# Mutating a nanobody against a DUF2846 domain-containing protein

The target is a DUF2846 domain-containing protein from *Frateuria aurantia*.

Target sequence: MIKQALMASAVLGLAACAQPAQHTYVHDAVSSRLFLYQPSSDGSAVLDVVRANGLFGGGCATELKIDGRVVAQFQQGERASFHLVPGSHRLEARHFGACKAGSVSLTAELDAGRHPTLAIGSHGESLGWVPAGQS

Starting nanobody, numbered sequentially along the chain: QVQLVESGGGLVRPGGSLRLSCAASGSIFSFYSSGWYRQAPGKQRELVARIFDDGFTHYADSVKGRFTISRDNAKNAVYLQMNSLKPEDTAVYYCNAISSDYDFQLYWGQGTQVTVSS

Backbone model:
């Protein structure tokens, strides 16, 4: 029996050029590619990060930096949470491998008790906030 | 090819100490960062401590004040001094390193067992 997620990933991934719903391919990042700000009582501001799925860009990894430090490497469809001190943080995604090398960055104000979601583009070339209510 | 080799694991009583070592094999190797992870039976691998090339360190809450990560650049080695060990520290401990060469390649050791029991 094919679940909706399996139909989107197993069959439609071979036959369709259209992007399936992001939820059908998103999964937790492997813990061995998470390097900093993992669950901690000191980090009351939670930043959720997801790298989008796509038909292209699967051969490149995206490195996430927070405040100048590499905290994770994301493959397409991976998500993770980072526990930070509330306040201003500089966020940067650097992509490498089969993709064109480059980086994008932004500065965010993170507050305790909120869980904003940062989306990294499927090719690692963009950073954007997922609007509230799209969870 | 670079390989990481852990040493220093073993059996120790609660309250005891161990010092784990992680050395890169052969060639000169410089880390952007290096860290220790652990995995207890039935649990996911978790970050314990990490040290960066500028000396910045970070520790999991469960080990702050008891464990100290350090490095010796001349020996190309990273250490984890574990004091005041508790039974819940029992796990396989893995060394990890991120090189700034070749698109920040990730290296792992094969692990060393630490067992804390009476």
């Amino acid at each position: 029996m094919i679940k909706q997620a399996l139909m989107a990933s197993a069959v439609l991934g071979l036959a369709a050029c259209a992007q399936p719903a992001q939820h059908t391919y998103v999964h937790d990042a492997v813990s061995s590619r998470l390097f900093l700000y993992q669950p901690s009582s000191d980090g009351s501001a939670v930043l959720d990060v997801v790298r989008a799925n796509g038909l292209f860009g699967g051969g490149c990894a995206t490195e996430l930096k927070i405040d100048g430090r590499v905290v994770a490497q994301f493959q397409q469809g991976e998500r993770a949470s980072f526990h930070l001190v509330p306040g201003s943080h500089r966020l940067e995604a650097r992509h490498f491998g089969a993709c064109k090398a480059g980086s994008v960055s932004l500065t965010a104000e993170l507050d305790a008790g909120r869980h904003p979601t940062l989306a990294i583009g499927s090719h690692g070339e963009s950073l954007g906030w997922v609007p509230a209510g799209q969870s | 090819q670079v390989q990481l080799v852990e040493s220093g694991g073993g059996l120790v009583r609660p309250g005891g100490s161990l010092r784990l070592s992680c050395a890169a094999s052969g060639s000169i190797f410089s880390f952007y960062s290096s860290g220790w992870y652990r995995q207890a039976p039935g649990k996911q691998r978790e970050l314990v401590a990490r040290i960066f090339d500028d000396g910045f360190t970070h520790y999991a809450d469960s080990v702050k004040g008891r464990f100290t990560i350090s490095r010796d650049n001349a020996k190309n080695a990273v250490y984890l001094q574990m004091n005041s060990l508790k039974p819940e520290d029992t796990a396989v401990y893995y060394c990890n390193a991120i090189s700034s060469d070749y698109d920040f390649q990730l290296y792992w050791g094969q692990g060393t067992q630490v067992t804390v029991s009476s």

All structures and binding changes described here are predictions, not measurements.

## 1. Could F to M at position 52 boost the binder's affinity?

No, predicted binding falls sharply. The binder's F52, in CDR2, rests against the target's L36 and R69, and with methionine no reliable complex emerges. A flat ring probably supports these side chains better than a flexible chain does. The starting nanobody remains the best design so far.

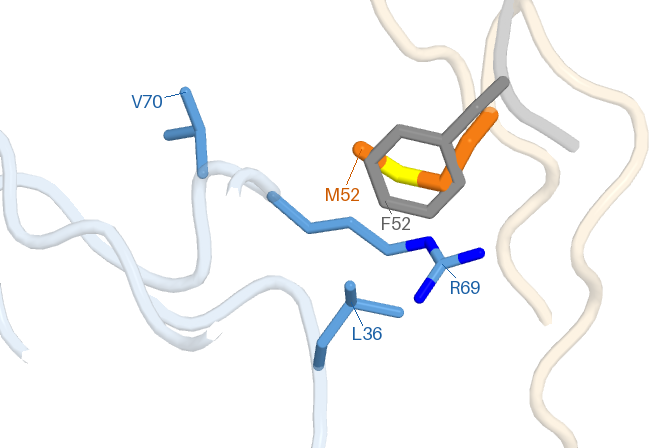
F to M at position 52 near target L36, R69 and V70, with the old side chain gray, the new one orange and target residues blue. Dashes in these pictures mark polar contacts in a single prediction; some don't hold up in repeat predictions, and the text doesn't count them.

## 2. Quick check on F to P at position 56: gain, loss, or wash?

A large predicted loss. The binder's F56, also in CDR2, shares target L36 and R69 with F52. The mutant has no dependable placement, perhaps because proline both removes the aromatic ring and constrains the backbone.

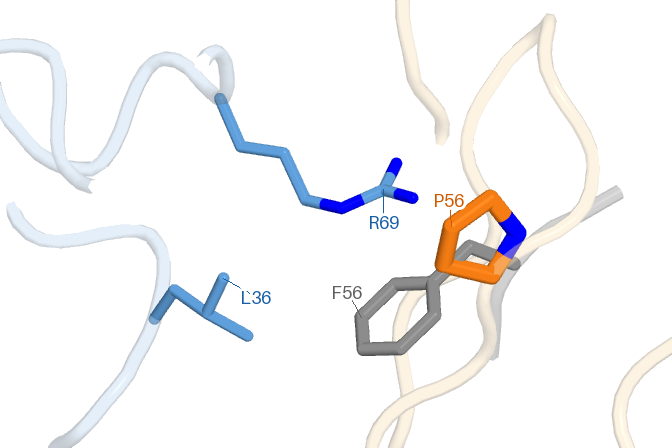
F to P at position 56, laid onto the earlier design's pose, with target L36 and R69.

## 3. Does F to L at position 56, with L to P at position 106, reduce binding?

Yes, the model predicts a steep drop. The pair alters the CDR2 contact with target L36 and R69 and the CDR3 contact with target F35. The binding arrangement becomes uncertain, and neither mutation can be singled out.

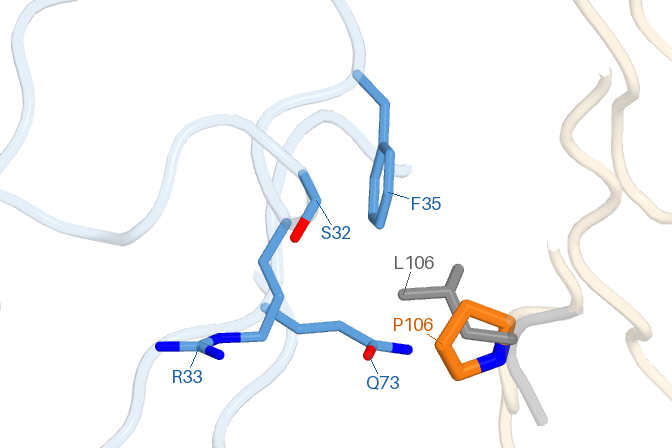
L to P at position 106, laid onto the earlier design's pose, with target S32, R33, F35 and Q73.

## 4. Could F to D at position 104, with L to R at position 106, strengthen binding?

No, it is expected to weaken greatly. In CDR3, F104 lies against target E63 and makes a backbone hydrogen bond to target Q73, while L106 touches target F35. No trustworthy complex forms in the model. Aspartate may repel E63, and arginine may suit F35 poorly, but their effects cannot be separated.

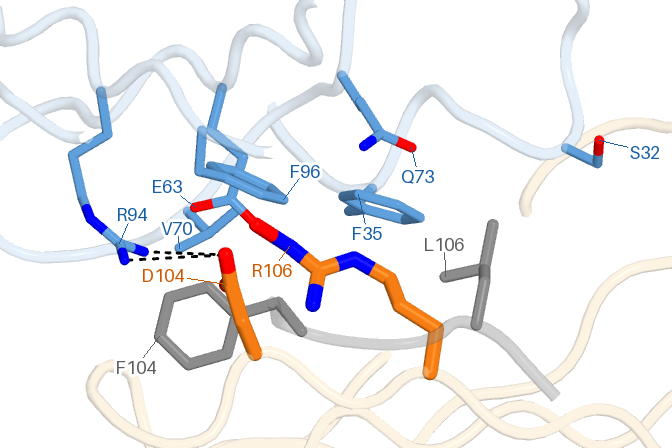
F to D at position 104 and L to R at position 106, with target residues including F35, E63 and Q73.

## 5. F to I at position 56, plus F to G at position 104: gain, loss, or wash?

A heavy computed loss. The binder gives up one ring beside target L36 and R69 and another beside target E63, and cannot be docked with any certainty. Lost contact surface at either site could be responsible.

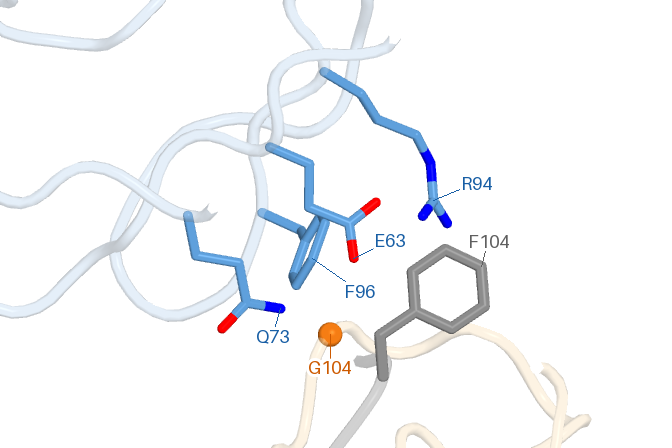
F to G at position 104, with target E63, Q73, R94 and F96.

## 6. Does S to T at position 34, with H to Y at position 58, reduce binding?

No, predicted binding increases. The binder's position 34, in CDR1, makes no lasting target contact with either side chain. In CDR2, H58 touches target L36, while Y58 also reaches target Q38 and hydrogen-bonds to its backbone. That longer reach is a plausible explanation, though T34 could contribute indirectly. Both mutations are carried forward in the best design so far.

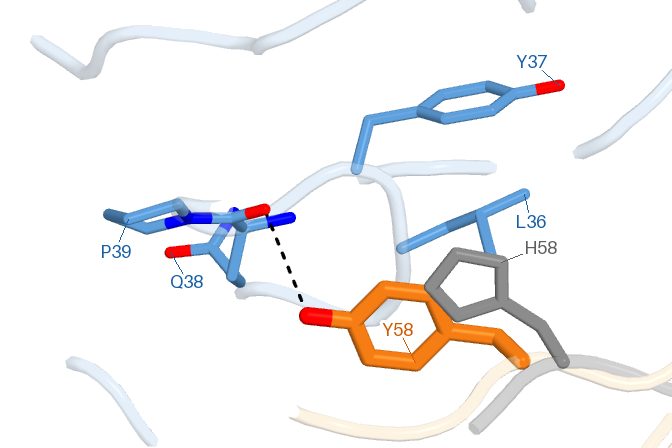
H to Y at position 58, with target L36, Y37, Q38 and P39.

## 7. Could F to Y at position 56 boost binding?

No, it falls steeply in the prediction. Tyrosine only adds a hydroxyl to the ring that meets target L36 and R69, yet the mutant has no convincing position on the target. The contacts do not explain why.

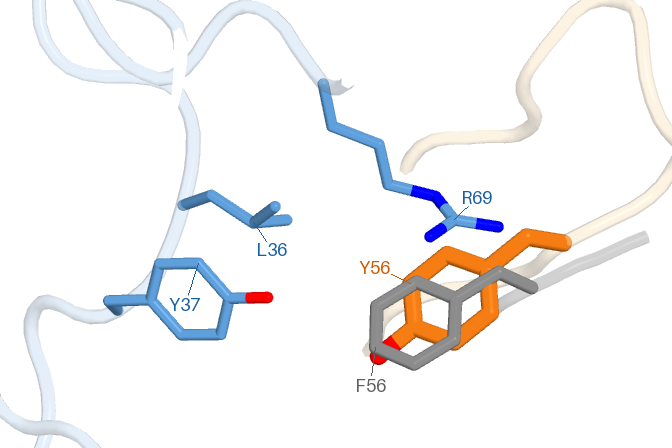
F to Y at position 56, with target L36, Y37 and R69.

## 8. Quick check on Y to F at position 32: gain, loss, or wash?

A large modelled loss. The binder's Y32, in CDR1, leans on target V70 and hydrogen-bonds to the backbone of target G68 and V70. Phenylalanine lacks the hydroxyl, and the complex becomes doubtful. This suggests that a polar group matters here.

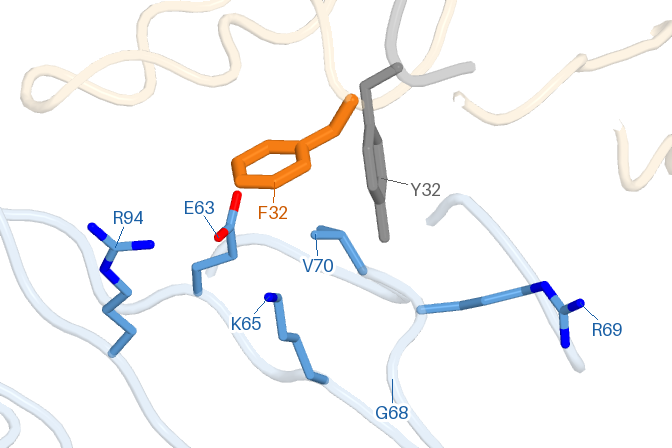
Y to F at position 32, with target residues including G68, R69 and V70.

## 9. Does Y to L at position 58 reduce binding?

Yes, it is predicted to fall a long way. The binder's Y58 spans target L36 and Q38 and hydrogen-bonds to the Q38 backbone. Leucine is shorter, with no ring or polar tip, which may be why no reliable arrangement is found.

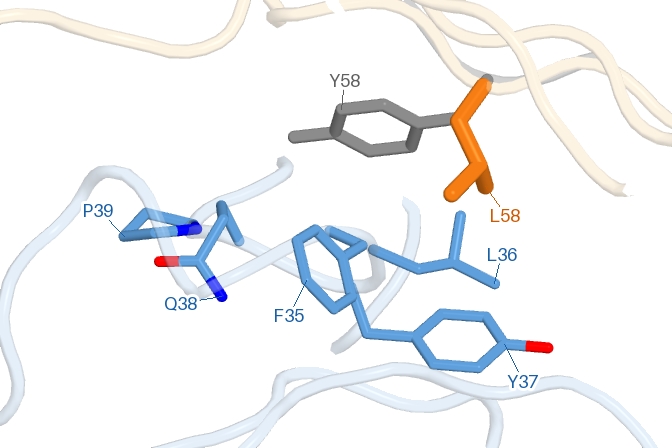
Y to L at position 58, laid onto the earlier design's pose, with target residues including L36 and Q38.

## 10. Could Y to E at position 32 strengthen binding?

Yes, the prediction improves. The binder's E32 gives up the hydrogen bond to target G68 but still touches target V70 and bonds to its backbone. Elsewhere, binder F104 gains contact with target F96, and binder L106 with target Q73. Taken with the phenylalanine result, this suggests that polarity matters more than a ring at position 32. E32 joins the best design so far.

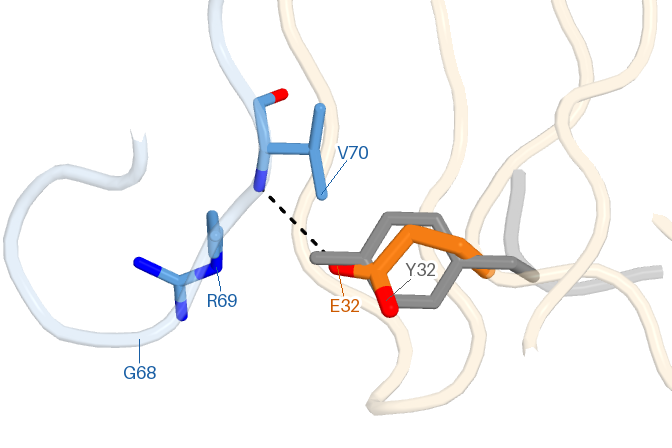
Y to E at position 32, with target G68, R69 and V70.

## 11. F to S at position 56, plus F to W at position 104: gain, loss, or wash?

A large predicted loss. The binder's S56 hydrogen-bonds to target R69 but no longer covers it or target L36. Binder W104 keeps the backbone bond to target Q73 and the contact with F96, while losing the target's E63 and R94. Either loss of packing could account for the drop.

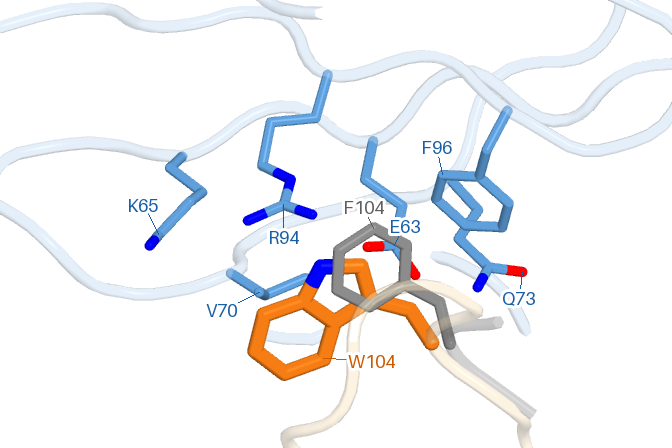
F to W at position 104, with target residues including E63, Q73, R94 and F96.

## 12. Does R to L at position 50 reduce binding?

Yes, severely, according to the model. The binder's R50, in CDR2, lies along target F35 and hydrogen-bonds to its backbone. Leucine's side chain cannot make that bond, and the mutant's placement is uncertain. Hydrophobicity alone seems insufficient here.

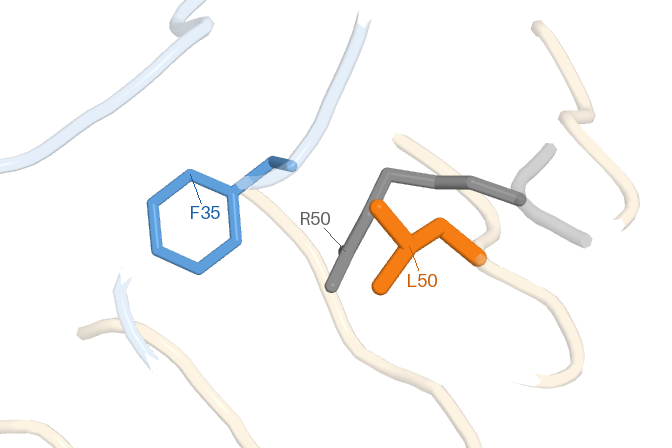
R to L at position 50, with target F35.

## 13. Could Y to L at position 58 boost binding with E32 in place?

No, computed binding again drops sharply, and no dependable complex appears. In this background the binder's Y58 touches only target L36, so a lost bond to target Q38 cannot be the whole explanation. The ring itself probably matters.

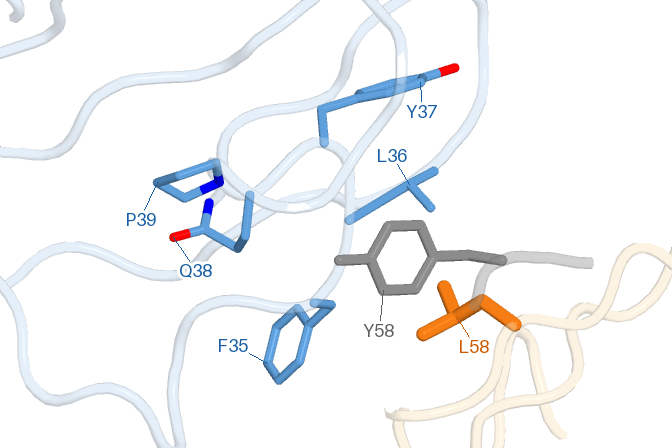
Y to L at position 58, with target residues including L36 and Q38.

## 14. F to Y at position 56 with E32 in place: gain, loss, or wash?

A predicted wash. The binder's Y56 meets target L36 and R69 just as F56 does, and the hydroxyl adds no contact. The mutation that was so costly in mutant 7 is tolerated here, so its effect appears to depend on the rest of the binder. The best design so far keeps F56.

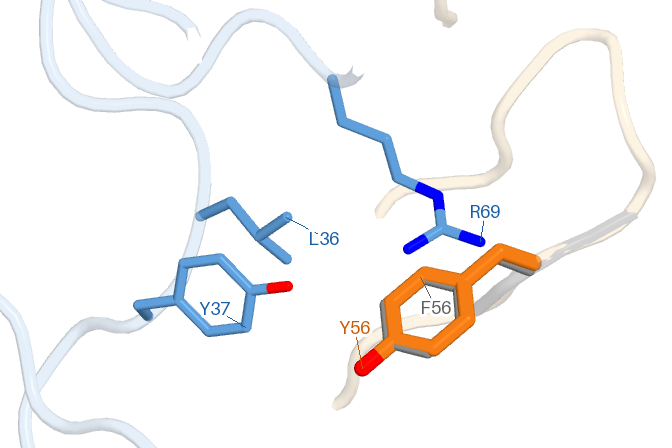
F to Y at position 56, with target L36, Y37 and R69.

## 15. Does F to H at position 104 reduce binding?

No, it increases in the prediction. The binder's F104 sits against target E63, R94 and F96. Histidine keeps the E63 contact and the backbone bond to target Q73, trades F96 for target V70, and hydrogen-bonds to both E63 and R94. Its ring can donate and accept hydrogen bonds, which likely suits these oppositely charged neighbors. Binder Y102 also gains a backbone bond to target R94 and touches target A101. H104 is carried into the best design so far.

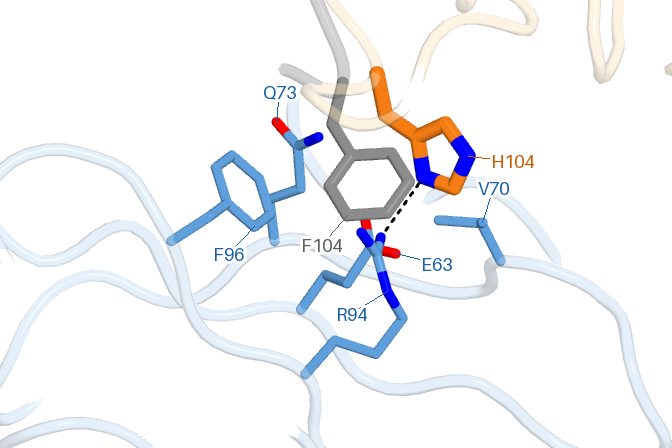
F to H at position 104, with target E63, V70, Q73, R94 and F96.

## 16. Could F to E at position 52, with F to T at position 56, strengthen binding?

No, expected binding is far weaker. Both binder positions lose target L36. E52 touches target R69 without forming a salt bridge, and T56 only grazes it.

The binder also shifts, bringing its E32 off target V70 and near the like-charged target E63. Binder R45 loses its backbone bond to target S31, and binder L47 leaves target F35. Binder Y37 and H104 pick up target F35 and F96, respectively, but apparently cannot compensate. The two rings probably help hold the binder's orientation.

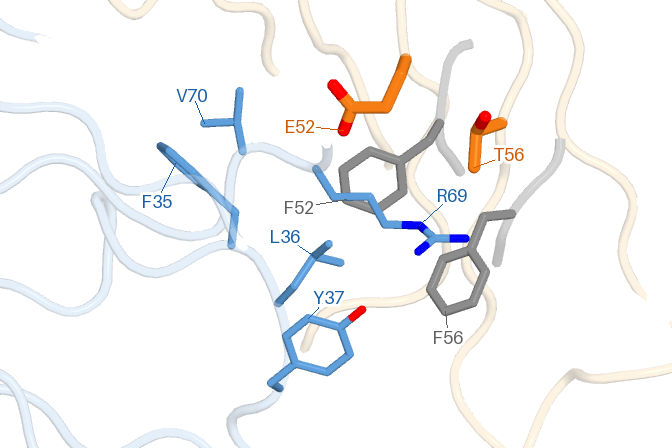
F to E at position 52 and F to T at position 56, with target residues including L36 and R69.

## 17. Quick check on L to P at position 106: gain, loss, or wash?

A predicted loss, though milder than the others. The binder's L106 contacts target F35 and Q73, whereas proline only brushes Q73. Binder Y102 loses its hold on target R94 and F96, although binder H104 gains F96. Proline may both shorten the reach and disturb CDR3, so L106 stays.

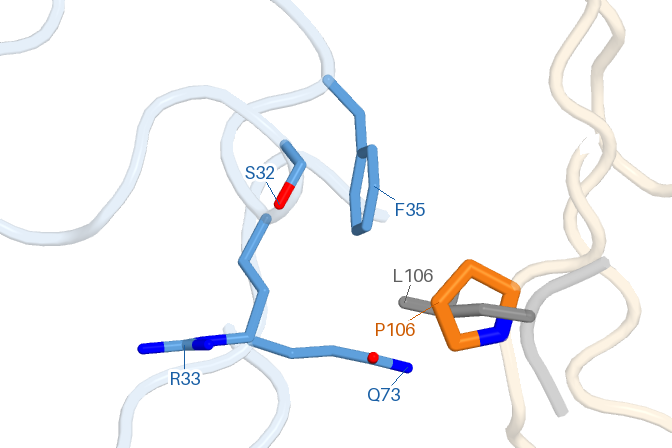
L to P at position 106, with target S32, R33, F35 and Q73.

## What does this target want from a binder?

The best design overall is mutant 15, with Y to E at position 32, S to T at position 34, H to Y at position 58 and F to H at position 104. Its predicted binding is far better than the starting nanobody's, and its interface is modelled with confidence.

Final sequence: QVQLVESGGGLVRPGGSLRLSCAASGSIFSFESTGWYRQAPGKQRELVARIFDDGFTYYADSVKGRFTISRDNAKNAVYLQMNSLKPEDTAVYYCNAISSDYDHQLYWGQGTQVTVSS

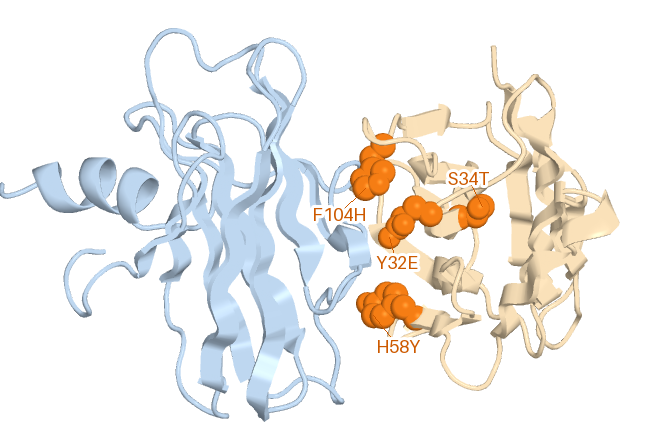
The whole final complex, with the target pale blue, the binder pale orange and the side chains that differ from the start as orange spheres.

The predictions favor aromatic rings in the binder's CDR2: F52 and F56 against target L36 and R69, and Y58 against target L36 and Q38. Around target F35, they favor the binder's R50, which bonds to the backbone, and the hydrophobic L106.

Polar side chains are favored at two other binder positions: histidine at 104, linking target E63 and R94, and glutamate at 32, beside target V70. The final model shows E32 touching V70 without the hydrogen bond, so the reason for its advantage remains uncertain.

Other contacts persist but are untested by mutation. Binder D54 and K64 form salt bridges with target R69 and D42, respectively, and binder D61 hydrogen-bonds to target S40 and S41.

In the binder, the predictions argue against non-aromatic replacements at 52, 56 and 58, leucine at 50, phenylalanine at 32 and proline at 106. Tyrosine at 56 is neutral at best. Aspartate, glycine and tryptophan at 104 and arginine at 106 appear only in poorly performing double mutants, so the case against each is less certain.